# Reshaping a minibinder for a bacterial HU protein

The starting design was a helical minibinder of 63 residues, modelled with its long first helix lying across an HU family DNA-binding protein from *Acidithiobacillus ferriphilus*.

Target sequence: MDILTRTATESQAETRRPPSKRLIRRYAMESGVTHSEAARIIRGVTLAIRSEIQSGQTVRLTGIGTFQIAEIDGAPRIMFWPTRKSGE

Starting binder: MSEKEKALLIELAIQLGAELNEELGGTAEEFLSSISRDFLREFFRKFPDIREDMKENFPNFDF

The predicted pose of the binder on its target:
């Protein structure tokens, strides 16, 4: 079993990671924090959501929405239910 | 948290959901199609810059 081989494959897949830098910059500008802090916040949110979903948990994010794994035609799939902002 | 900050986190959540669905063997487009169209229409109306970013991230999906 070779964990290093998997790591090399993952590194190749990451050469096309375009839009997260743009999202980080926009979040930093809107929040008034540094790009470094925005990246830390976004990375932390991403890891927390992935961890909960991998455990099979429904993930409720107040003000954002809810993630759930559902079975569709016998296969697991991700569902996301955005939270409505106002009145309804 | 400002309304725009929430919107940017919603964008993150949608991008992450597409990625996670691909990891389960589905497609990004399948995941995106499952999101409420009424929600997406209003969301993109309020945040046209996010609409443009999403079209760039998912060029093969018709929003």
């Amino acid at each position: 079993m070779d964990i290093l081989t998997r790591t090399a494959t993952e590194s190749q897949a990451e050469t096309r990671r375009p839009p997260s830098k743009r999202l980080i910059r926009r979040y930093a500008m809107e929040s008034g924090v540094t790009h470094s802090e925005a990246a830390r916040i976004i990375r932390g949110v991403t890891l927390a959501i992935r961890s909960e979903i991998q455990s099979g948990q429904t993930v409720r994010l107040t003000g954002i929405g809810t993630f759930q794994i559902a079975e569709i035609d016998g296969a697991p799939r991700i569902m996301f239910w955005p939270t409505r902002k106002s009145g309804e | 948290m400002s309304e725009k900050e929430k919107a940017l986190l919603i964008e993150l959540a949608i991008q992450l959901g597409a990625e996670l669905n691909e990891e389960l063997g589905g497609t990004a487009e399948e995941f995106l199609s499952s999101i409420s169209r009424d929600f997406l229409r209003e969301f993109f109306r309020k945040f046209p810059d996010i609409r443009e970013d999403m079209k760039e991230n998912f060029p093969n999906f018709d929003f």

Along that helix, binder L8, L9 and L12 lay against a surface that included target L23, Y27 and I42, while binder A13, L16 and L20 continued past target F67, I49 and I78. The second and third helices met the target strand running from R77 to P82, and the fourth brought acidic side chains up to target R22.

Each step below tried one or two swaps on the incumbent, the best design up to that point. All structures and effects come from a structural model, so they are plausible predictions that no experiment has checked.

## Step 1: G17F

Binder G17, in the first helix, only grazed target F67 and I78. Giving it a phenylalanine ring was predicted to destabilize the complex severely.

The ring reached target I49, I53, F67 and I78, but binder A13, L16 and N21 each lost a packing contact. The added bulk may have kept the surrounding helix from settling against the target.

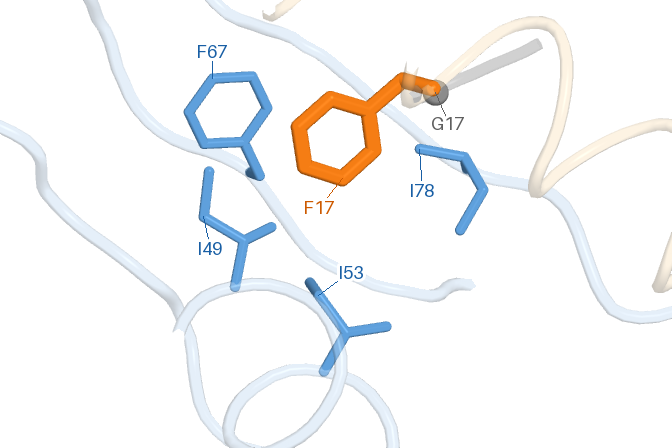
G17F beside target I49, I53, F67 and I78, with the old residue in gray, the new one in orange and target residues in blue. Throughout, dashed lines are the polar contacts of just the one model drawn; the text goes by what most predictions agree on, which may be fewer bonds.

## Step 2: A13L

One turn earlier, binder A13 rested on target F67 and F80. Leucine left the predicted stability essentially unchanged, and the starting design remained the incumbent.

The larger side chain kept target F67 and exchanged F80 for L61, apparently an even trade of hydrophobic contacts.

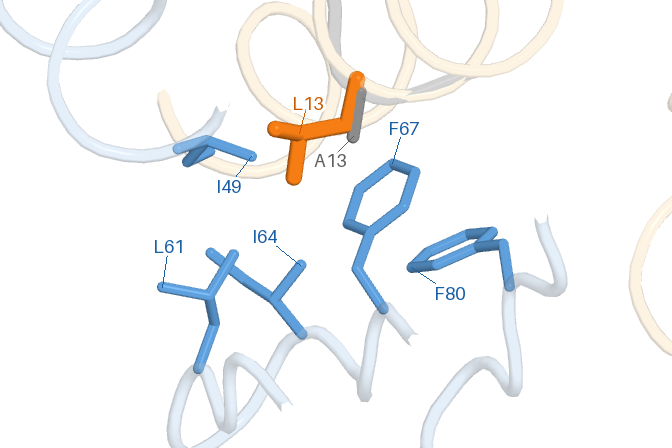
A13L among target I49, L61, I64, F67 and F80.

## Step 3: E5D and L16S

Two binder side chains were shortened together. E5 had touched target Y27 and E30 and hydrogen-bonded to S31, while L16 had lain against target T46, I49 and R50. A large destabilization of the complex was predicted.

The model could not place this variant reliably, so there were no new contacts to read. Losing the leucine's hydrophobic surface is a plausible cause, but neither swap was tested alone.

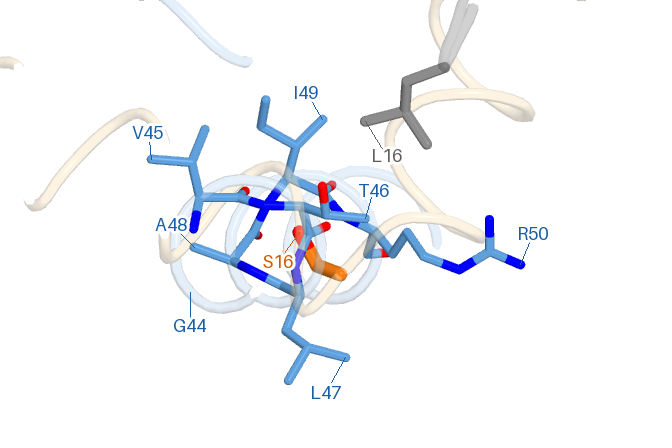
L16S near target T46, I49 and R50, with the variant laid onto the earlier design's pose.

## Step 4: E5M

This swap put methionine in place of binder E5, the neighbor of target Y27, E30 and S31. The complex was predicted to be about as stable as before, and the swap was not kept.

Methionine touched the same residues without the hydrogen bond to target S31, suggesting that neither that bond nor the negative charge was essential.

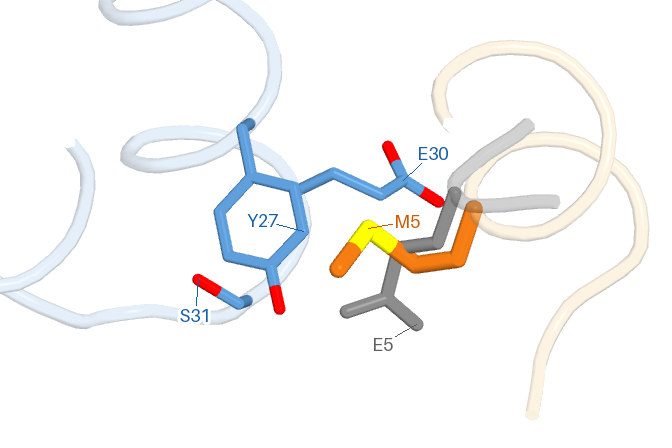
E5M next to target Y27, E30 and S31.

## Step 5: L9M and A13G

Binder L9 sat between target Y27 and I64, and binder A13 pressed its methyl group against target F67 and F80. Changing them to methionine and glycine was predicted to destabilize the complex.

Methionine retained the leucine's partners, whereas glycine hardly reached target F67. Glycine removes packing surface and tends to loosen helices, although the more flexible methionine may have contributed too.

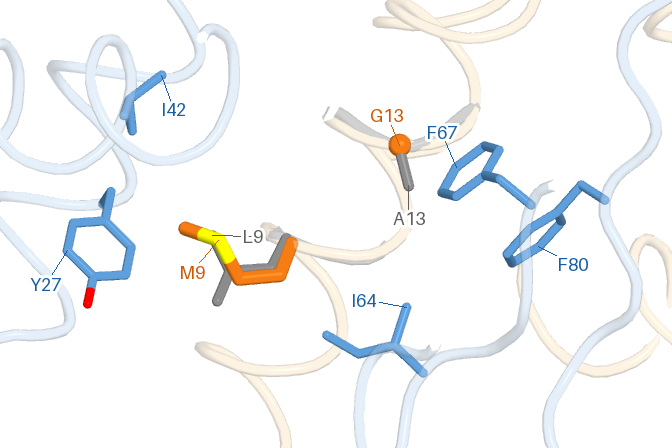
L9M and A13G with target Y27, I42, I64, F67 and F80.

## Step 6: L24P

At the end of the first helix, binder L24 covered target P76, R77 and I78. With proline there, the predicted complex became less stable.

Of those partners, only target P76 remained. Proline's shorter reach probably mattered, and its lack of a backbone amide hydrogen may have disturbed the end of the helix.

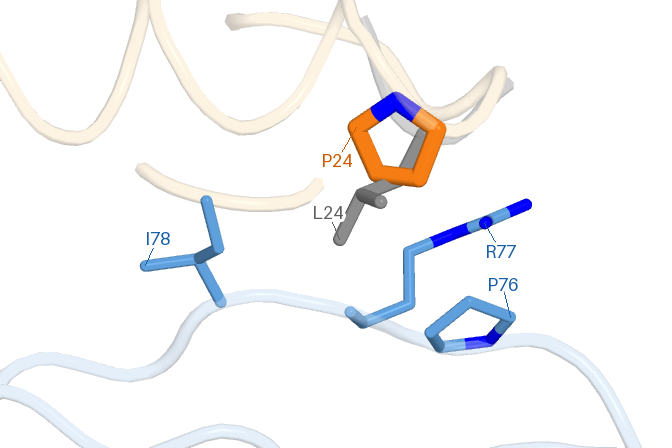
L24P alongside target P76, R77 and I78.

## Step 7: D53E

In the fourth helix, binder D53 touched target R22 and R26, forming a salt bridge with R22. Lengthening it to glutamate was predicted to stabilize the complex, and this variant became the incumbent.

The glutamate formed salt bridges with both arginines, although binder E56 lost its own to target R22. An extra methylene probably let the same charge reach a better position.

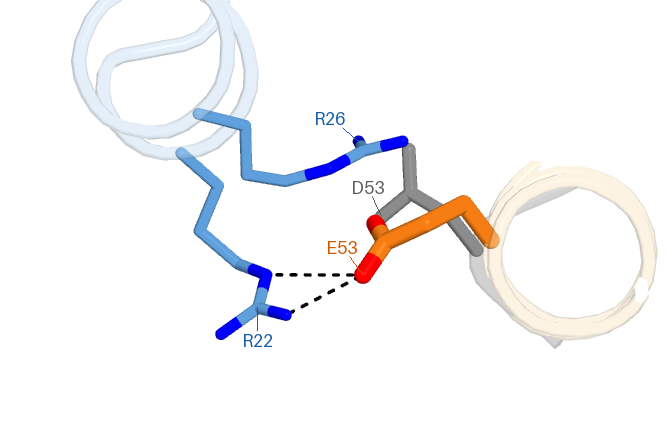
D53E with target R22 and R26.

## Step 8: K6R

Binder K6 made only glancing contact with target G63 and I64. Arginine brought a predicted gain in the stability of the complex and was carried forward alongside D53E.

It hydrogen-bonded to the backbone of target G63 and lay against G63 and S86. Arginine's broad tip offers several hydrogen-bond donors, which may have suited this exposed backbone enough to outweigh a lost salt bridge between binder D49 and target R26.

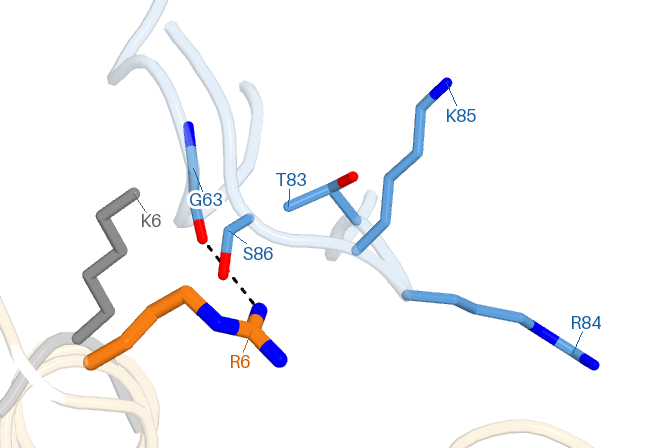
K6R near target G63 and the stretch from T83 to S86.

## Step 9: K4R and N21P

Binder K4 leaned on target E30, while binder N21 touched target I78 and hydrogen-bonded to its backbone. Together, arginine and proline were predicted to destabilize the complex greatly.

No dependable bound arrangement emerged. On chemical grounds proline was the likelier cause, since it can kink a helix and cannot reproduce asparagine's side-chain hydrogen bonds, but this step alone could not separate the swaps.

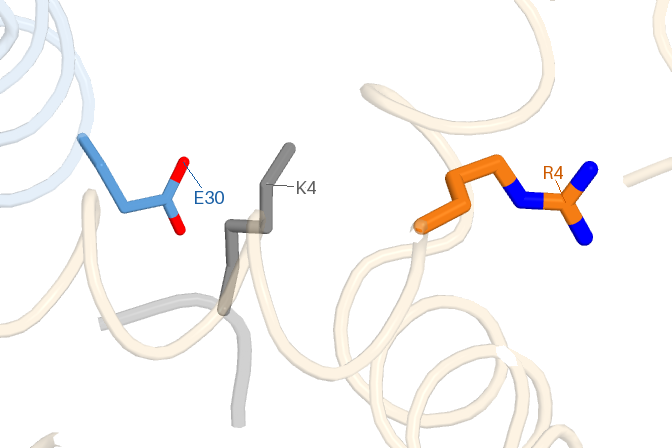
K4R beside target E30, with the variant superimposed on the earlier design's pose.

## Step 10: K4R

Next, binder K4, still resting against target E30, was changed to arginine by itself. Predicted stability scarcely moved, so the incumbent kept its lysine.

Arginine added a salt bridge to target E30 with no evident benefit. Its harmlessness here pointed to N21P as the main source of trouble in the previous step.

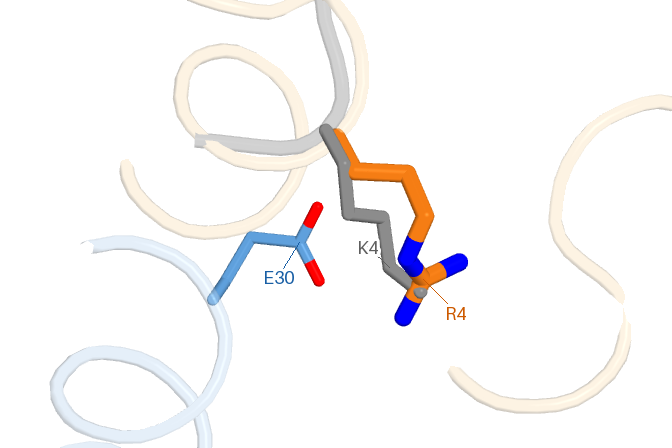
K4R and target E30.

## Step 11: L8E and F39Y

Binder L8 contacted target L23, R26, Y27 and E30, and binder F39, in the third helix, rested on target P82. The double swap to glutamate and tyrosine was predicted to destabilize the complex.

Glutamate touched target R22 and L23 and formed a salt bridge with R26. Tyrosine kept target P82, reached R84 and hydrogen-bonded to the backbone of T83. However, binder K4 now sat near the like-charged target R26, and binder E5 lost its hydrogen bond to target S31. These shifts may have outweighed the gains, though the cost could not be assigned to either swap.

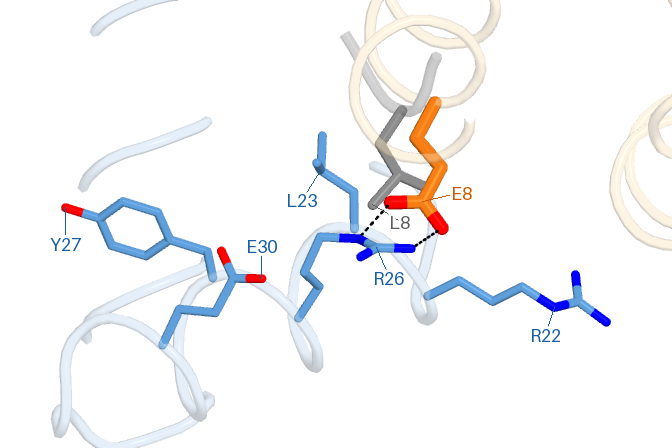
L8E among target R22, L23, R26, Y27 and E30.

## Step 12: F39S

Here serine replaced the ring of binder F39 that lay on target P82. The model predicted a less stable complex.

Serine only brushed target P82 and R84. Aromatic rings pack well against proline, and a small polar side chain probably could not supply that surface.

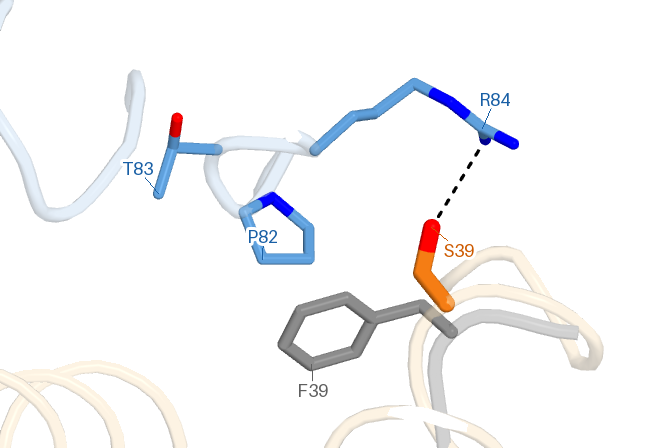
F39S facing target P82, T83 and R84.

## Step 13: K4M and Q15N

Binder K4, against target E30, became methionine, and binder Q15, in faint contact with target L23, became asparagine. The pair was predicted to stabilize the complex, and both joined D53E and K6R in the incumbent.

Asparagine settled against target R17, while methionine merely skimmed target R22 and R26. Elsewhere, binder R6 gained hydrogen bonds to target T83, and binder E5 moved from target Y27 and S31 to R26. The benefit could have come from the new loop contact, from removing a positive charge near target arginines, or from the wider rearrangement.

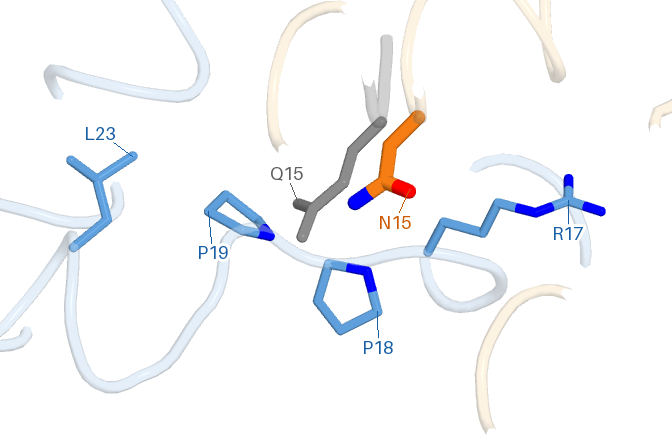
Q15N with target R17, P18, P19 and L23.

## Step 14: E53Y and N57D

In the new incumbent, binder E53 only grazed target S20, while binder N57 lay against target R17 and made a backbone hydrogen bond to it. Swapping in tyrosine and aspartate lowered the predicted stability of the complex.

Tyrosine found target R22, but aspartate held no consistent contact, despite a charge that might seem suited to arginine. Releasing target R17 is one possible explanation, and removing an acid from position 53 near a basic surface is another.

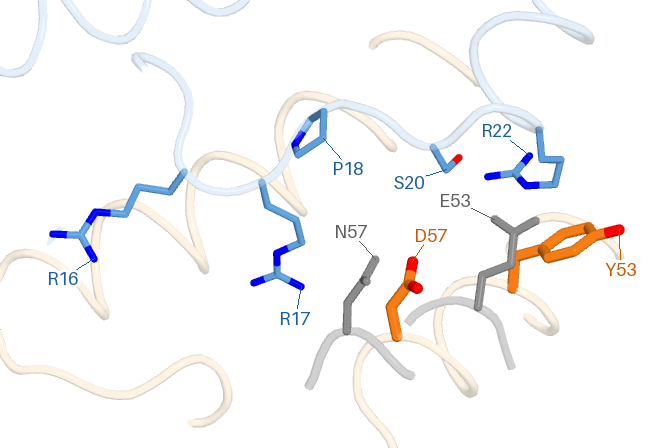
E53Y and N57D near target R16, R17, P18, S20 and R22.

## Step 15: L9E

Binder L9 now nestled between target L23 and I64. Glutamate in its place was predicted to destabilize the complex sharply.

The new side chain touched target Y27 and I64, so it still faced a largely nonpolar surface. A carboxylate there would probably have to shed water with no positive partner to compensate.

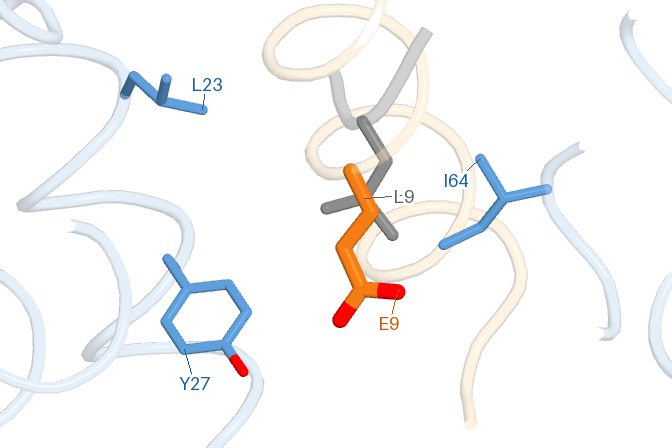
L9E amid target L23, Y27 and I64.

## Step 16: I10F

The neighboring binder residue, I10, also rested on target I64. Enlarging it to phenylalanine produced a steep fall in predicted stability.

The ring kept target I64 and added F80 and P82, but binder R6 lost its hydrogen bonds to target T83. As with G17F, the extra bulk seemed to gain contacts at its neighbors' expense.

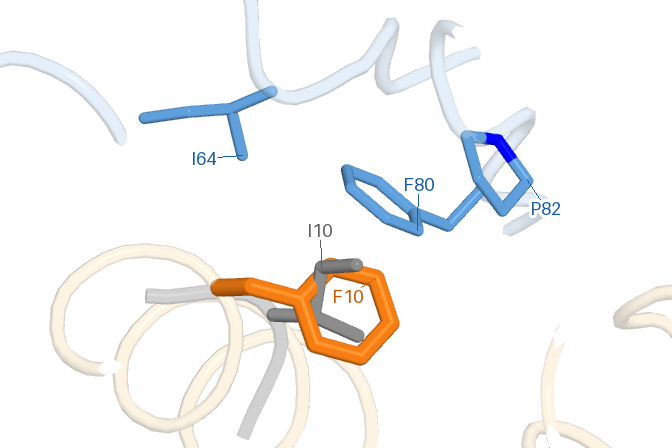
I10F against target I64, F80 and P82.

## Step 17: N15H

Binder N15, which lay against target R17, was changed to histidine. The resulting complex was predicted to be far less stable.

Histidine found no lasting partner, and binder L8 and L9 lost contact with target R22 and L23, respectively. The compact asparagine may have fitted beside the target loop in a way the ring could not. This showed that position 15 mattered in the model, without proving that Q15N alone drove the earlier gain.

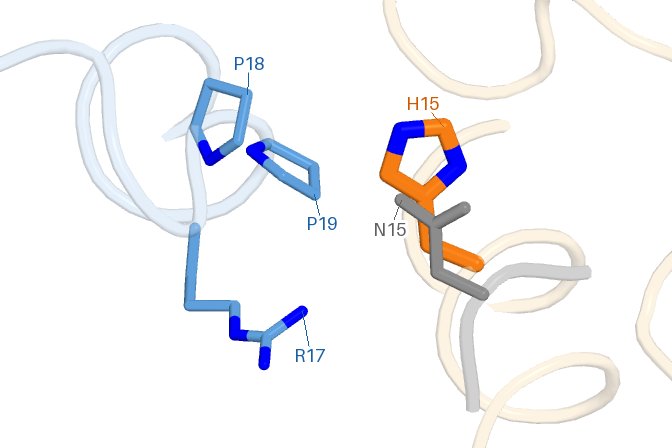
N15H beside target R17, P18 and P19.

## Step 18: M4D and L8D

Aspartate replaced both binder M4, which skimmed target R22 and R26, and binder L8, which touched target R22 and L23. The predicted effect on the complex was neutral, and the incumbent stayed.

Both aspartates formed salt bridges with target R22. Binder D8 also paired with target R26 and retained the leucine's partners. Attraction to the arginines may have roughly balanced the loss of hydrophobic surface and aspartate's weaker tendency to form helices.

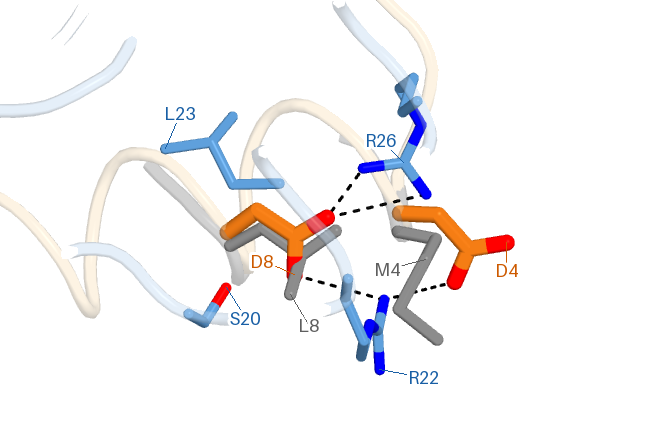
M4D and L8D with target S20, R22, L23 and R26.

## Step 19: E5D and L16E

Binder E5 lay against target R26, close to the like-charged E30, and binder L16 covered target T46, I49 and R50. Changing them to aspartate and glutamate was predicted to destabilize the complex.

Aspartate formed a salt bridge with target R26 but remained near E30. Glutamate paired with target R50 and kept T46, while losing I49. That lost hydrophobic contact could explain the result, but both replacements of binder L16 came with E5D, so its role was never isolated.

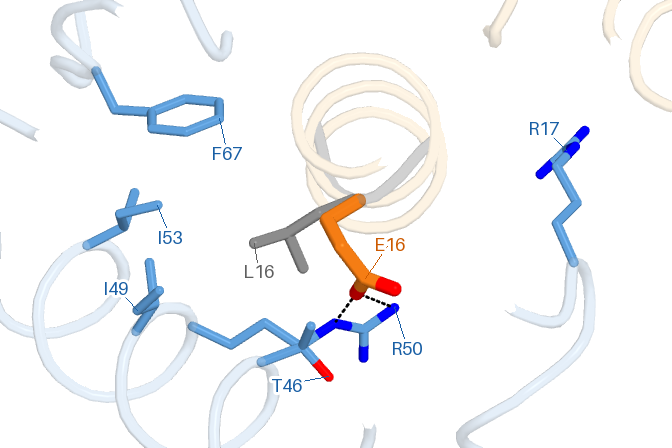
L16E among target R17, T46, I49, R50, I53 and F67.

## The final design: K4M, K6R, Q15N and D53E

The best design was the incumbent from step 13, whose four swaps together were predicted to stabilize the complex greatly relative to the start.

Final binder: MSEMERALLIELAINLGAELNEELGGTAEEFLSSISRDFLREFFRKFPDIREEMKENFPNFDF

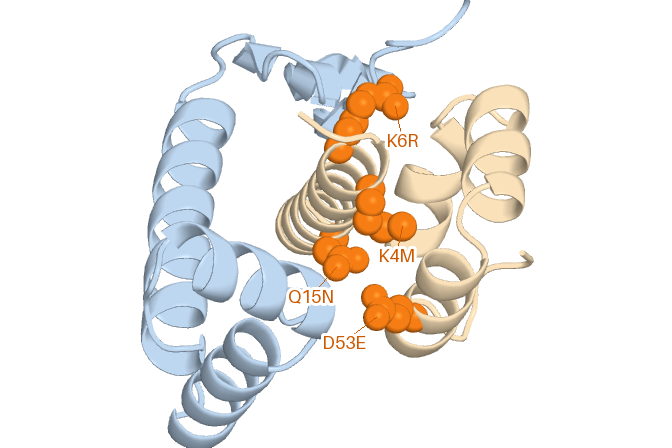
The whole final complex, with the target in pale blue, the binder in pale orange and the side chains that differ from the start as orange spheres.

## What this target wants from a binder

The predictions favor a helix with a closely fitted hydrophobic face. Binder L9, I10, L12, A13, L16, L20 and L24 covered a surface including target L23, I49, I64, F67 and I78, supported by the ring of binder F39 on target P82. Size preferences were local: position 13 accepted leucine, whereas glycine at 17 and isoleucine at 10 fared far better than phenylalanine.

Around that core, the model favors polar side chains of suitable reach: arginine at binder position 6 for target G63 and T83, asparagine at 15 for target R17, and probably asparagine at 21 for the backbone of target I78. Glutamate was preferred to aspartate at binder position 53, although its salt bridges did not persist in the final complex. Binder positions 4 and 5 tolerated some variety.

The predictions argue against proline in the first helix, a negative charge at position 9, histidine at 15, serine at 39 and, less certainly, polar replacements for binder L16. New salt bridges alone were no guarantee of better predicted binding, so a swap is best judged by what happens to the contacts around it as well as by those it adds.